# Designing a nanobody against a nucleotidyl transferase domain

Oily side chains that sit among charged ones pose an awkward problem: a binder has to cover the grease without stranding the charges away from water. This site, with leucine and phenylalanine beside glutamate and lysine, lay on a polymerase nucleotidyl transferase domain-containing protein from Candidatus Gottesmanbacteria. All structures and binding effects here were computed, and only experiments could confirm them.

The target, possibly one domain of the protein: MRDIQEEAKLLAAKIVNYCRPQKIILFGSVARNEKDNDSDIDFLIVKESEKKRPFRIKEVFEALRGVERNYPLDVIVYTPSELEKRLFLGDYFIKRILTEGKVIYGQE

The starting nanobody: DVQLVESGGGLVQPGGSLRLSCAASESSISSYILAWYRQGPGEQRELVAVINDEGETKYADSVKGRFTISRDNAKNMVYLLMSNLRPEDTAVYYCNRLYLPPWGQGTQVTVSS

Structure prediction before any mutation:
Amino acid sequence: MRDIQEEAKLLAAKIVNYCRPQKIILFGSVARNEKDNDSDIDFLIVKESEKKRPFRIKEVFEALRGVERNYPLDVIVYTPSELEKRLFLGDYFIKRILTEGKVIYGQE
Amino acid sequence: DVQLVESGGGLVQPGGSLRLSCAASESSISSYILAWYRQGPGEQRELVAVINDEGETKYADSVKGRFTISRDNAKNMVYLLMSNLRPEDTAVYYCNRLYLPPWGQGTQVTVSS
Repeated sequence: MRDIQEEAKLLAAKIVNYCRPQKIILFGSVARNEKDNDSDIDFLIVKESEKKRPFRIKEVFEALRGVERNYPLDVIVYTPSELEKRLFLGDYFIKRILTEGKVIYGQE
Repeated sequence: DVQLVESGGGLVQPGGSLRLSCAASESSISSYILAWYRQGPGEQRELVAVINDEGETKYADSVKGRFTISRDNAKNMVYLLMSNLRPEDTAVYYCNRLYLPPWGQGTQVTVSS
């Protein structure tokens, strides 16, 4: 069984190949290297899209069709403009992801 | 695919003023949230000022009352007017969308007597 860090990288690569996002950020307990029996893989994906958020999330999981997953995966998908608006409004959750998260695809 | 180029930096005495410019090309900035950041020697890059697409602004506490961010969407420009400059304002200043690298070369501001 591959470890959670290795699985995060594998899943990110599959998502990149299918969806071509601008950035993927790993966050949450896995990004902080906290040992936790119930750790999920948490991704913030930054991607231009004209679709509503549920369809963006559906597209991400379509990229992973047939891929064996050993850990639960949670995904948030924002466009660059949506991310900017939430940051401007002071969204502390997004600020923490961007400061504490690990960029696993795209430029810092 | 907007391209942003900073300019207007220089050497200025404490208490002086300086206006930085950020020229955008390749696309309009009218829908973007734009920001000025700065990075002093050996320091982390910090957010200085931000202006949203409706013209609302926010500032770091260290520059409130001294700096003014503005935009001119018709000219595709963003500005930072800096007044009452202090030595601690010495930094390379960068213009960008609120959180979207990559970073330009920036423009150096040096406040020294």

Numbering runs sequentially along each chain, with no antibody scheme. Mutations are always in the nanobody, and the residues it contacts are the target's. Each mutant was built on and compared with the reference, the best design up to that point.

1. Ile33Asn and Tyr99Ser came first. In CDR1, Ile33 lay against Glu84, Lys85 and Phe88, its backbone hydrogen-bonded to Glu84; in CDR3, Tyr99 met the target's Leu83 and Leu98. Predicted affinity decreased sharply, and no reliable complex emerged. Both mutations stripped away nonpolar surface, so either could have been responsible.

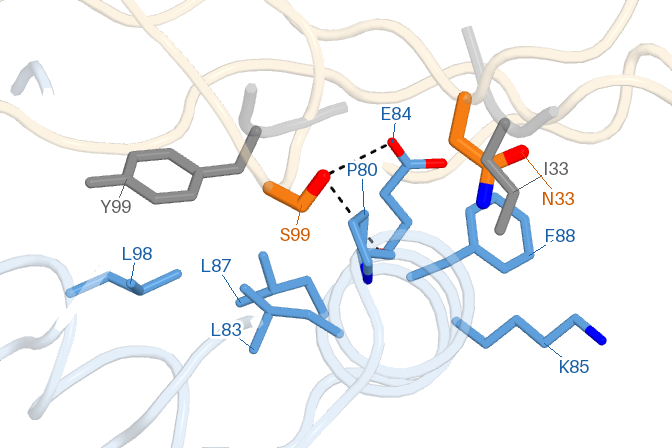
Tyr99Ser and Ile33Asn near the target's Leu83, Glu84 and Phe88, with old side chains gray, new ones orange and target residues blue. Throughout, dashed lines are the polar contacts of just the one model drawn; a bond that most other predictions lack is treated as absent in the text.

2. Ile33Val shortened the side chain touching Glu84, Lys85 and Phe88 by one carbon. Predicted binding was essentially unchanged. Valine kept Glu84 and Phe88 but let go of Lys85, which formed a salt bridge with the nanobody's Asp53. A smaller branched hydrocarbon apparently sufficed, though the reference stayed.

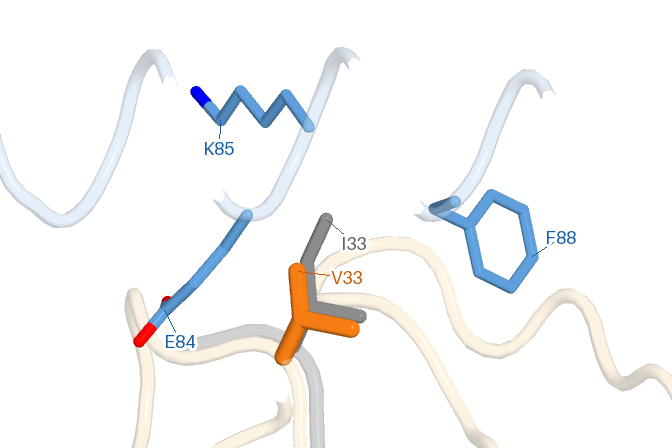
Ile33Val beside Glu84, Lys85 and Phe88.

3. Tyr32Met and Leu100Gly replaced residues that only grazed Glu84 and Pro80, respectively. The mutant was a better predicted binder and became the reference. Met32 remained marginal and Gly100 had no lasting contact, but the nanobody's Tyr99 now reached Pro80. Glycine may have let CDR3 settle closer, although neither mutation was tested alone.

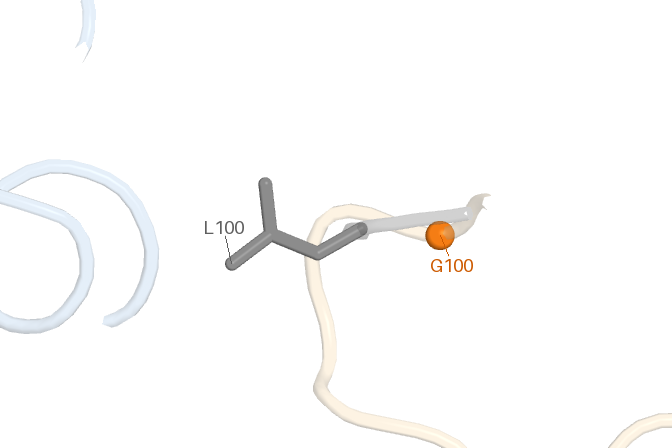
Leu100Gly, with the old binder overlaid on the new pose and no target residue near enough to draw.

4. Ser31Asp, Ile33Val and Pro101Gly were combined. Ser31 had brushed Ser81, Ile33 had covered Glu84, Lys85 and Phe88, and Pro101 had rested on Glu108. Predicted binding improved, and all three were carried forward. Val33 preserved isoleucine's contacts, Asp31 made a backbone hydrogen bond with Ser81, and Gly101 merely skimmed Gln107. The nanobody's Tyr99 and Gly100 also gained backbone hydrogen bonds with Lys23, perhaps through a more flexible loop. Since valine had been neutral earlier, the other two mutations were likelier contributors.

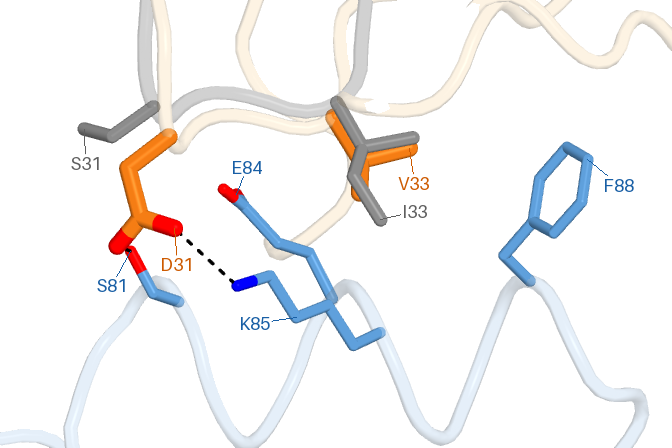
Ile33Val and Ser31Asp facing Ser81, Glu84, Lys85 and Phe88.

5. Leu98Tyr altered a CDR3 residue nestled against Glu84, Leu87 and Phe88. This was predicted to boost binding, and the mutant took over as reference. Tyr98 touched only Leu87 and Phe88, and the nanobody's Tyr99 lost its bond to Lys23. The contacts alone did not explain the gain, but a broad ring may cover those two hydrophobic residues better.

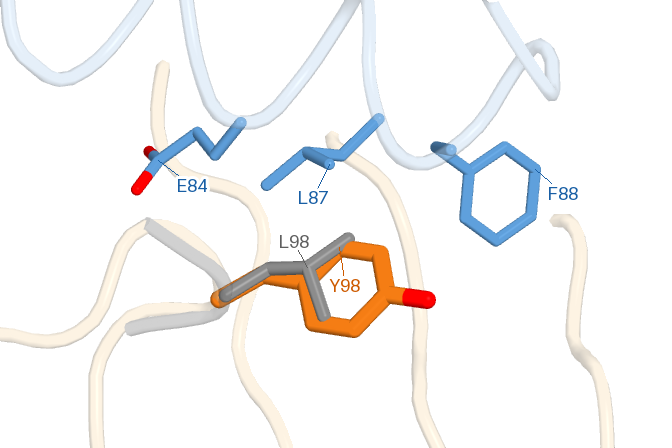
Leu98Tyr next to Glu84, Leu87 and Phe88.

6. Val33Asn put an amide where valine met Glu84, Lys85 and Phe88. It was expected to reduce affinity greatly, and the model gave no dependable binding arrangement. Asparagine is similar in size, so its polarity probably suited the spot beside Phe88 badly.

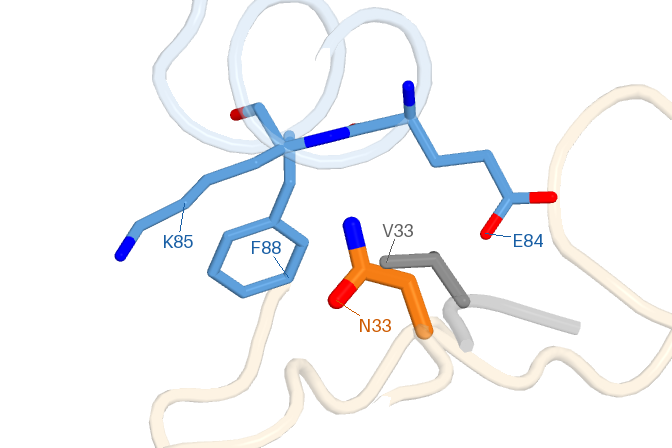
Val33Asn beside Glu84, Lys85 and Phe88.

7. Val33Arg brought a long, positive side chain to that same patch. The result was a far poorer predicted binder with no trustworthy pose. Although Glu84 offered an opposite charge, arginine may have crowded the space or been repelled by Lys85.

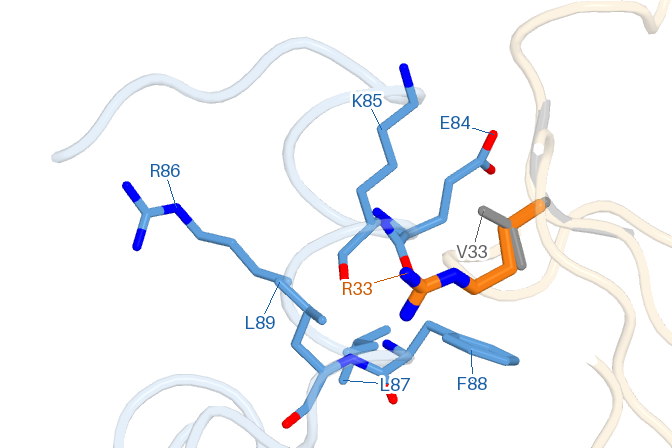
Val33Arg, overlaid on the earlier design's pose, near Glu84, Lys85 and Phe88.

8. Asn52Ser trimmed a CDR2 residue leaning on Phe88. Predicted affinity hardly moved, and the reference kept asparagine. Serine still touched the ring, suggesting that the amide itself added little.

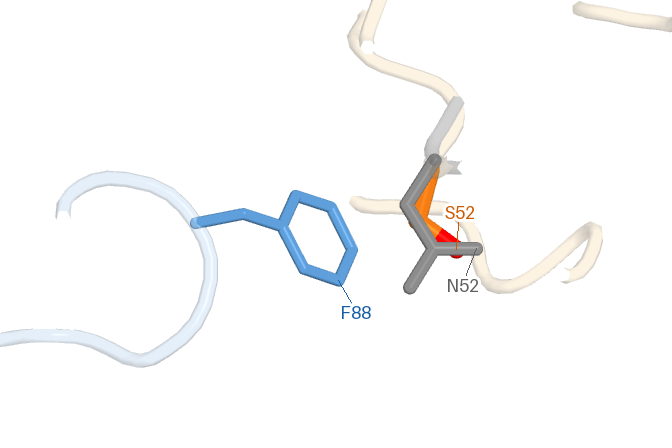
Asn52Ser beside Phe88.

9. Met32Arg, Val33Arg and Tyr99Leu went in together. Met32 had grazed Glu84, Val33 had contacted Glu84, Lys85 and Phe88, and Tyr99 had spanned Val46, Pro80, Leu83 and Glu84. Predicted binding was severely reduced, with the docking left uncertain. Arg33 had produced a large drop alone, so little could be learned about the other two.

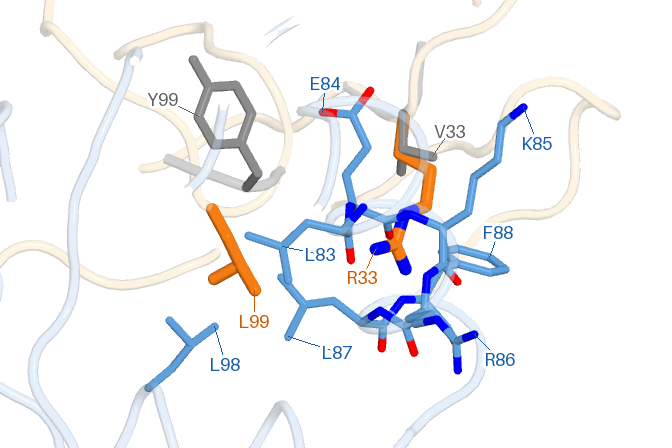
Tyr99Leu and Val33Arg, overlaid on the earlier design's pose, near Leu83, Glu84 and Phe88.

10. Asp53Ser, Gly100Met and Pro102Thr changed, in order, a salt bridge to Lys85, a backbone hydrogen bond to Lys23 and a glancing contact with Gln107. Predicted affinity decreased steeply. Ser53 could not keep the salt bridge, Thr102 made no persistent contact, and Met100 spread over Gln22, Lys23, Val46 and Pro80. The nanobody's Tyr99 left Val46 and Pro80 for the target's Lys23, Leu87 and Leu98, while its Arg97 lost a salt bridge to Glu48. Methionine may have displaced its neighbor, so the new contacts came at the expense of old ones.

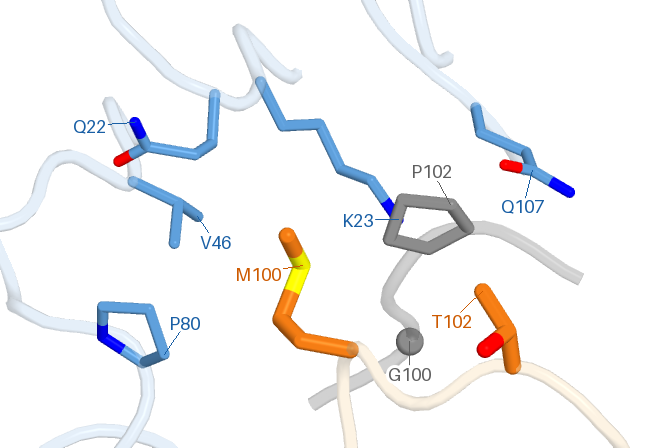
Gly100Met and Pro102Thr with Gln22, Lys23, Val46, Pro80 and Gln107.

11. Arg97Thr replaced a CDR3 side chain that formed salt bridges with Glu48 and Glu84 and a hydrogen bond with Ser81. This single mutation was predicted to diminish binding drastically, leaving no convincing complex. Short, neutral threonine presumably could neither span the two carboxylates nor offset their charge.

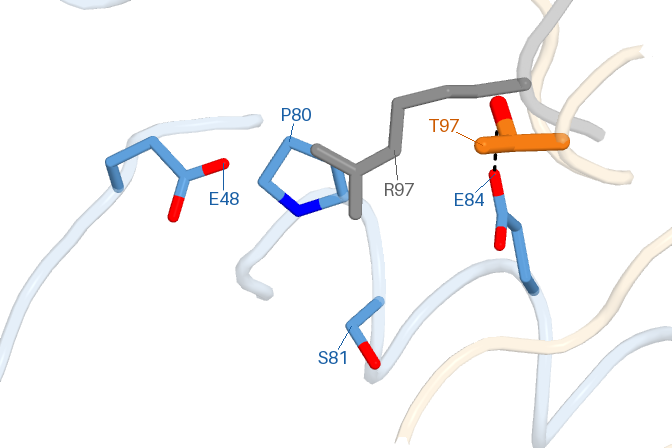
Arg97Thr among Glu48, Pro80, Ser81 and Glu84.

12. Tyr98Arg and Tyr99Phe altered the neighboring rings, one against Leu87 and Phe88, the other against Val46, Pro80, Leu83 and Glu84. Predicted binding was greatly reduced, and the nanobody could not be placed reliably. A charge on the hydrophobic patch seemed the likelier cause, but the missing hydroxyl at 99 could have mattered too.

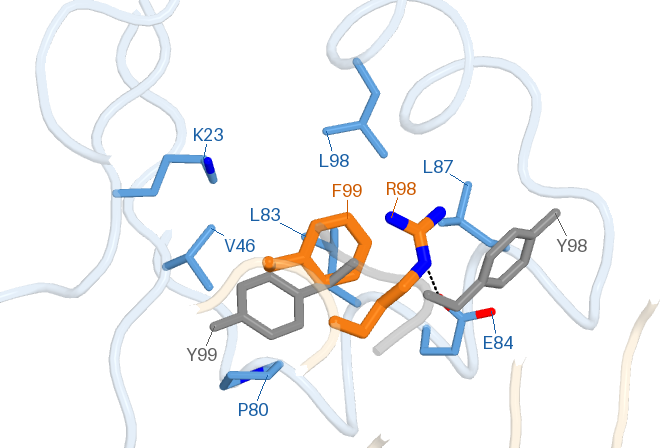
Tyr99Phe and Tyr98Arg near Val46, Pro80, Leu83 and Leu87.

13. Asp31Gly, Thr57Leu and Tyr99Trp followed. Asp31 had hydrogen-bonded to Ser81 and paired with Lys85, Thr57 had brushed Phe88, and Tyr99 had lain across Val46, Pro80, Leu83 and Glu84. This was a poorer predicted binder. Gly31 lost the polar bonds and Leu57 stayed peripheral. Trp99 added Gln22 and Lys23, but the nanobody's Arg97 lost its Glu48 bridge and its packing against Glu84. The larger ring apparently did not make up for the eroded polar network.

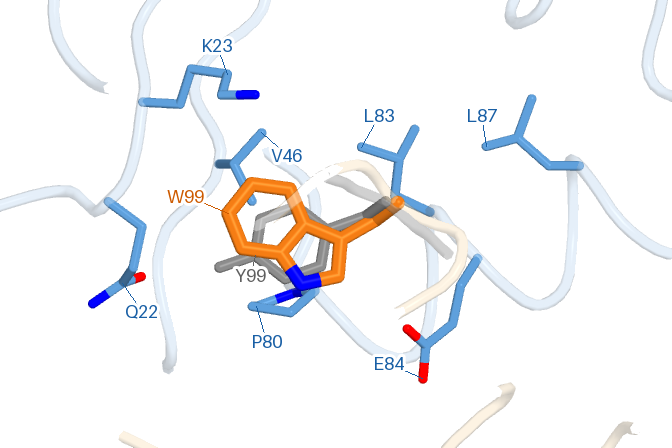
Tyr99Trp amid Gln22, Lys23, Val46, Pro80, Leu83 and Glu84.

14. Asp53Glu lengthened the CDR2 acid that paired with Lys85. Predicted binding stayed about level, and the reference stood. Glu53 touched Lys85 without a salt bridge, and the nanobody's Asp31 lost a hydrogen bond to Ser81. Those particular bonds therefore seemed dispensable.

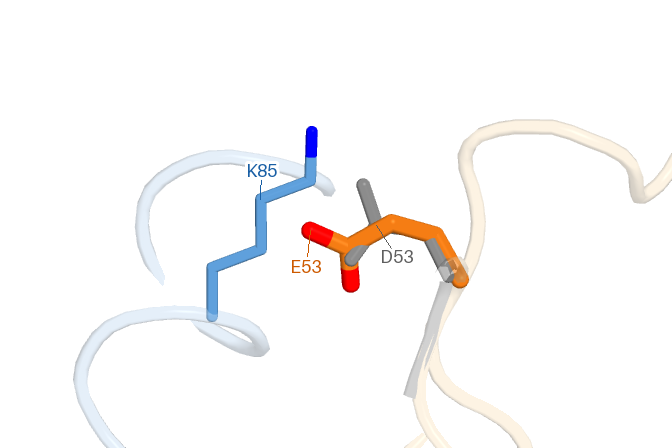
Asp53Glu beside Lys85.

15. Asp31Thr and Gly100Leu replaced the acid bonded to Ser81 and Lys85 and the glycine whose backbone held Lys23. The pair was expected to reduce affinity. Thr31 made only faint contacts, whereas Leu100 kept the backbone bond and Tyr99 gained one to Lys23. However, Tyr99 slipped off Glu84, and the nanobody's Trp103 lost a backbone hydrogen bond to Gln107. The missing charge, the bulkier loop or both could have been the cause.

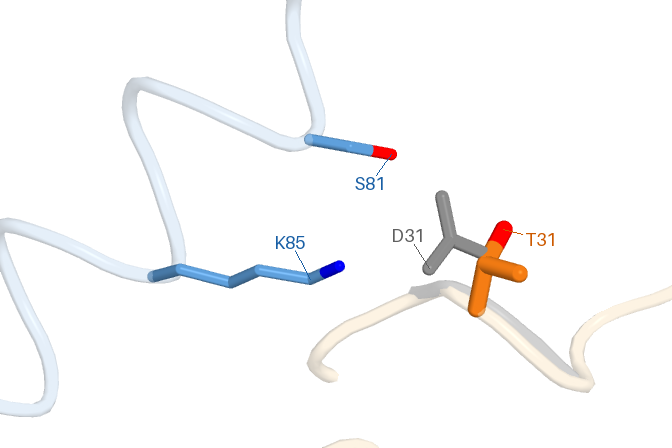
Asp31Thr near Ser81 and Lys85.

16. Tyr98Phe and Gly100Asp removed the hydroxyl from the ring on Leu87 and Phe88 and added an acid where the backbone bonded to Lys23. Predicted affinity decreased by a wide margin. Phe98 kept both contacts and added Glu84, and Asp100 formed a salt bridge with Lys23. Yet the nanobody's Tyr99 shifted from Pro80 toward Lys23, Leu87 and the target's Leu98, Arg97 lost Glu48, and Trp103 lost its bond to Gln107. The resemblance to mutant 10 suggested that a side chain at 100 could disturb the loop, though it was never tested alone.

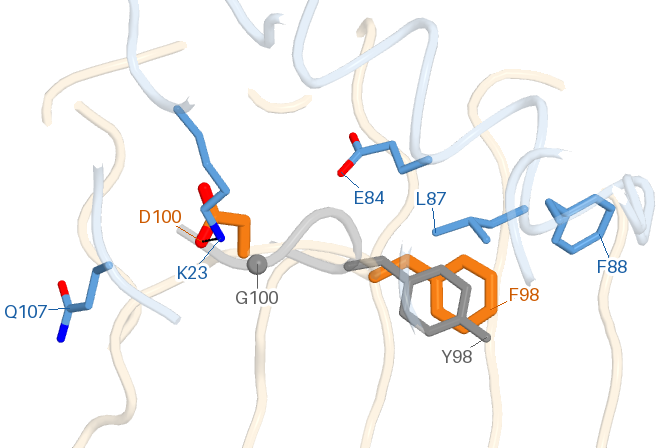
Tyr98Phe and Gly100Asp with Lys23, Glu84, Leu87, Phe88 and Gln107.

17. Glu56Trp placed a large aromatic group at a CDR2 position touching Phe88. The mutant was a much poorer predicted binder, without a credible pose. Rings can stack well, but Phe88 was already surrounded by nanobody residues, and tryptophan may not have fitted.

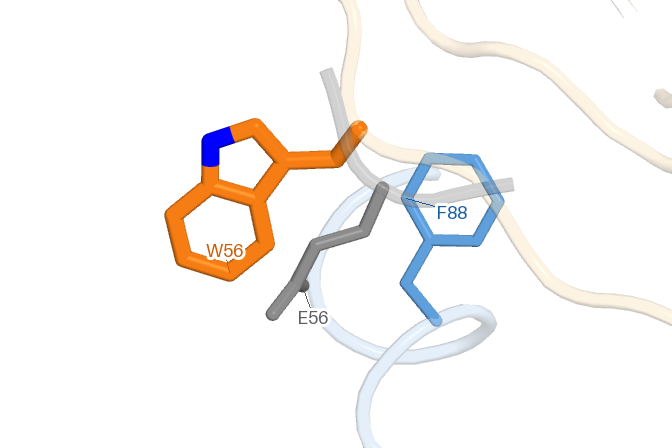
Glu56Trp beside Phe88.

The best design overall was mutant 5, carrying Ser31Asp, Tyr32Met, Ile33Val, Leu98Tyr, Leu100Gly and Pro101Gly. It was a far better predicted binder than the start, with a confidently modelled interface.

Its sequence: DVQLVESGGGLVQPGGSLRLSCAASESSISDMVLAWYRQGPGEQRELVAVINDEGETKYADSVKGRFTISRDNAKNMVYLLMSNLRPEDTAVYYCNRYYGGPWGQGTQVTVSS

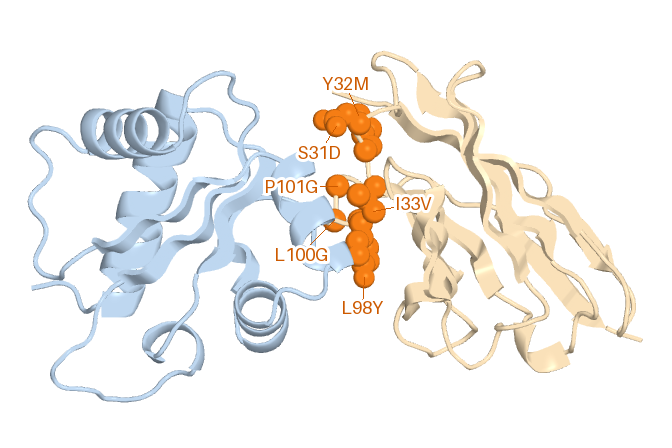
The final complex, with the target pale blue, the nanobody pale orange and side chains that differ from the start as orange spheres.

The predictions favored enclosing the target's Phe88 with a compact hydrocarbon at nanobody position 33, valine or isoleucine, and tyrosine at 98, which also covered Leu87. Nanobody residues Val50, Asn52, Glu56 and Lys58 completed the enclosure. The clearest polar requirement was Arg97, bridging the target's Glu48 and Glu84. Evidence from combined mutations also pointed to aspartate at 31 for Ser81 and Lys85, tyrosine at 99 over Val46, Pro80 and Leu83, and glycines at 100 and 101 near Lys23 and Gln107. Serine at 52 and glutamate at 53 were tolerated. The models argued against polar or charged side chains at 33, tryptophan at 56, giving up Arg97, and new contacts that pulled CDR3 away from its existing ones.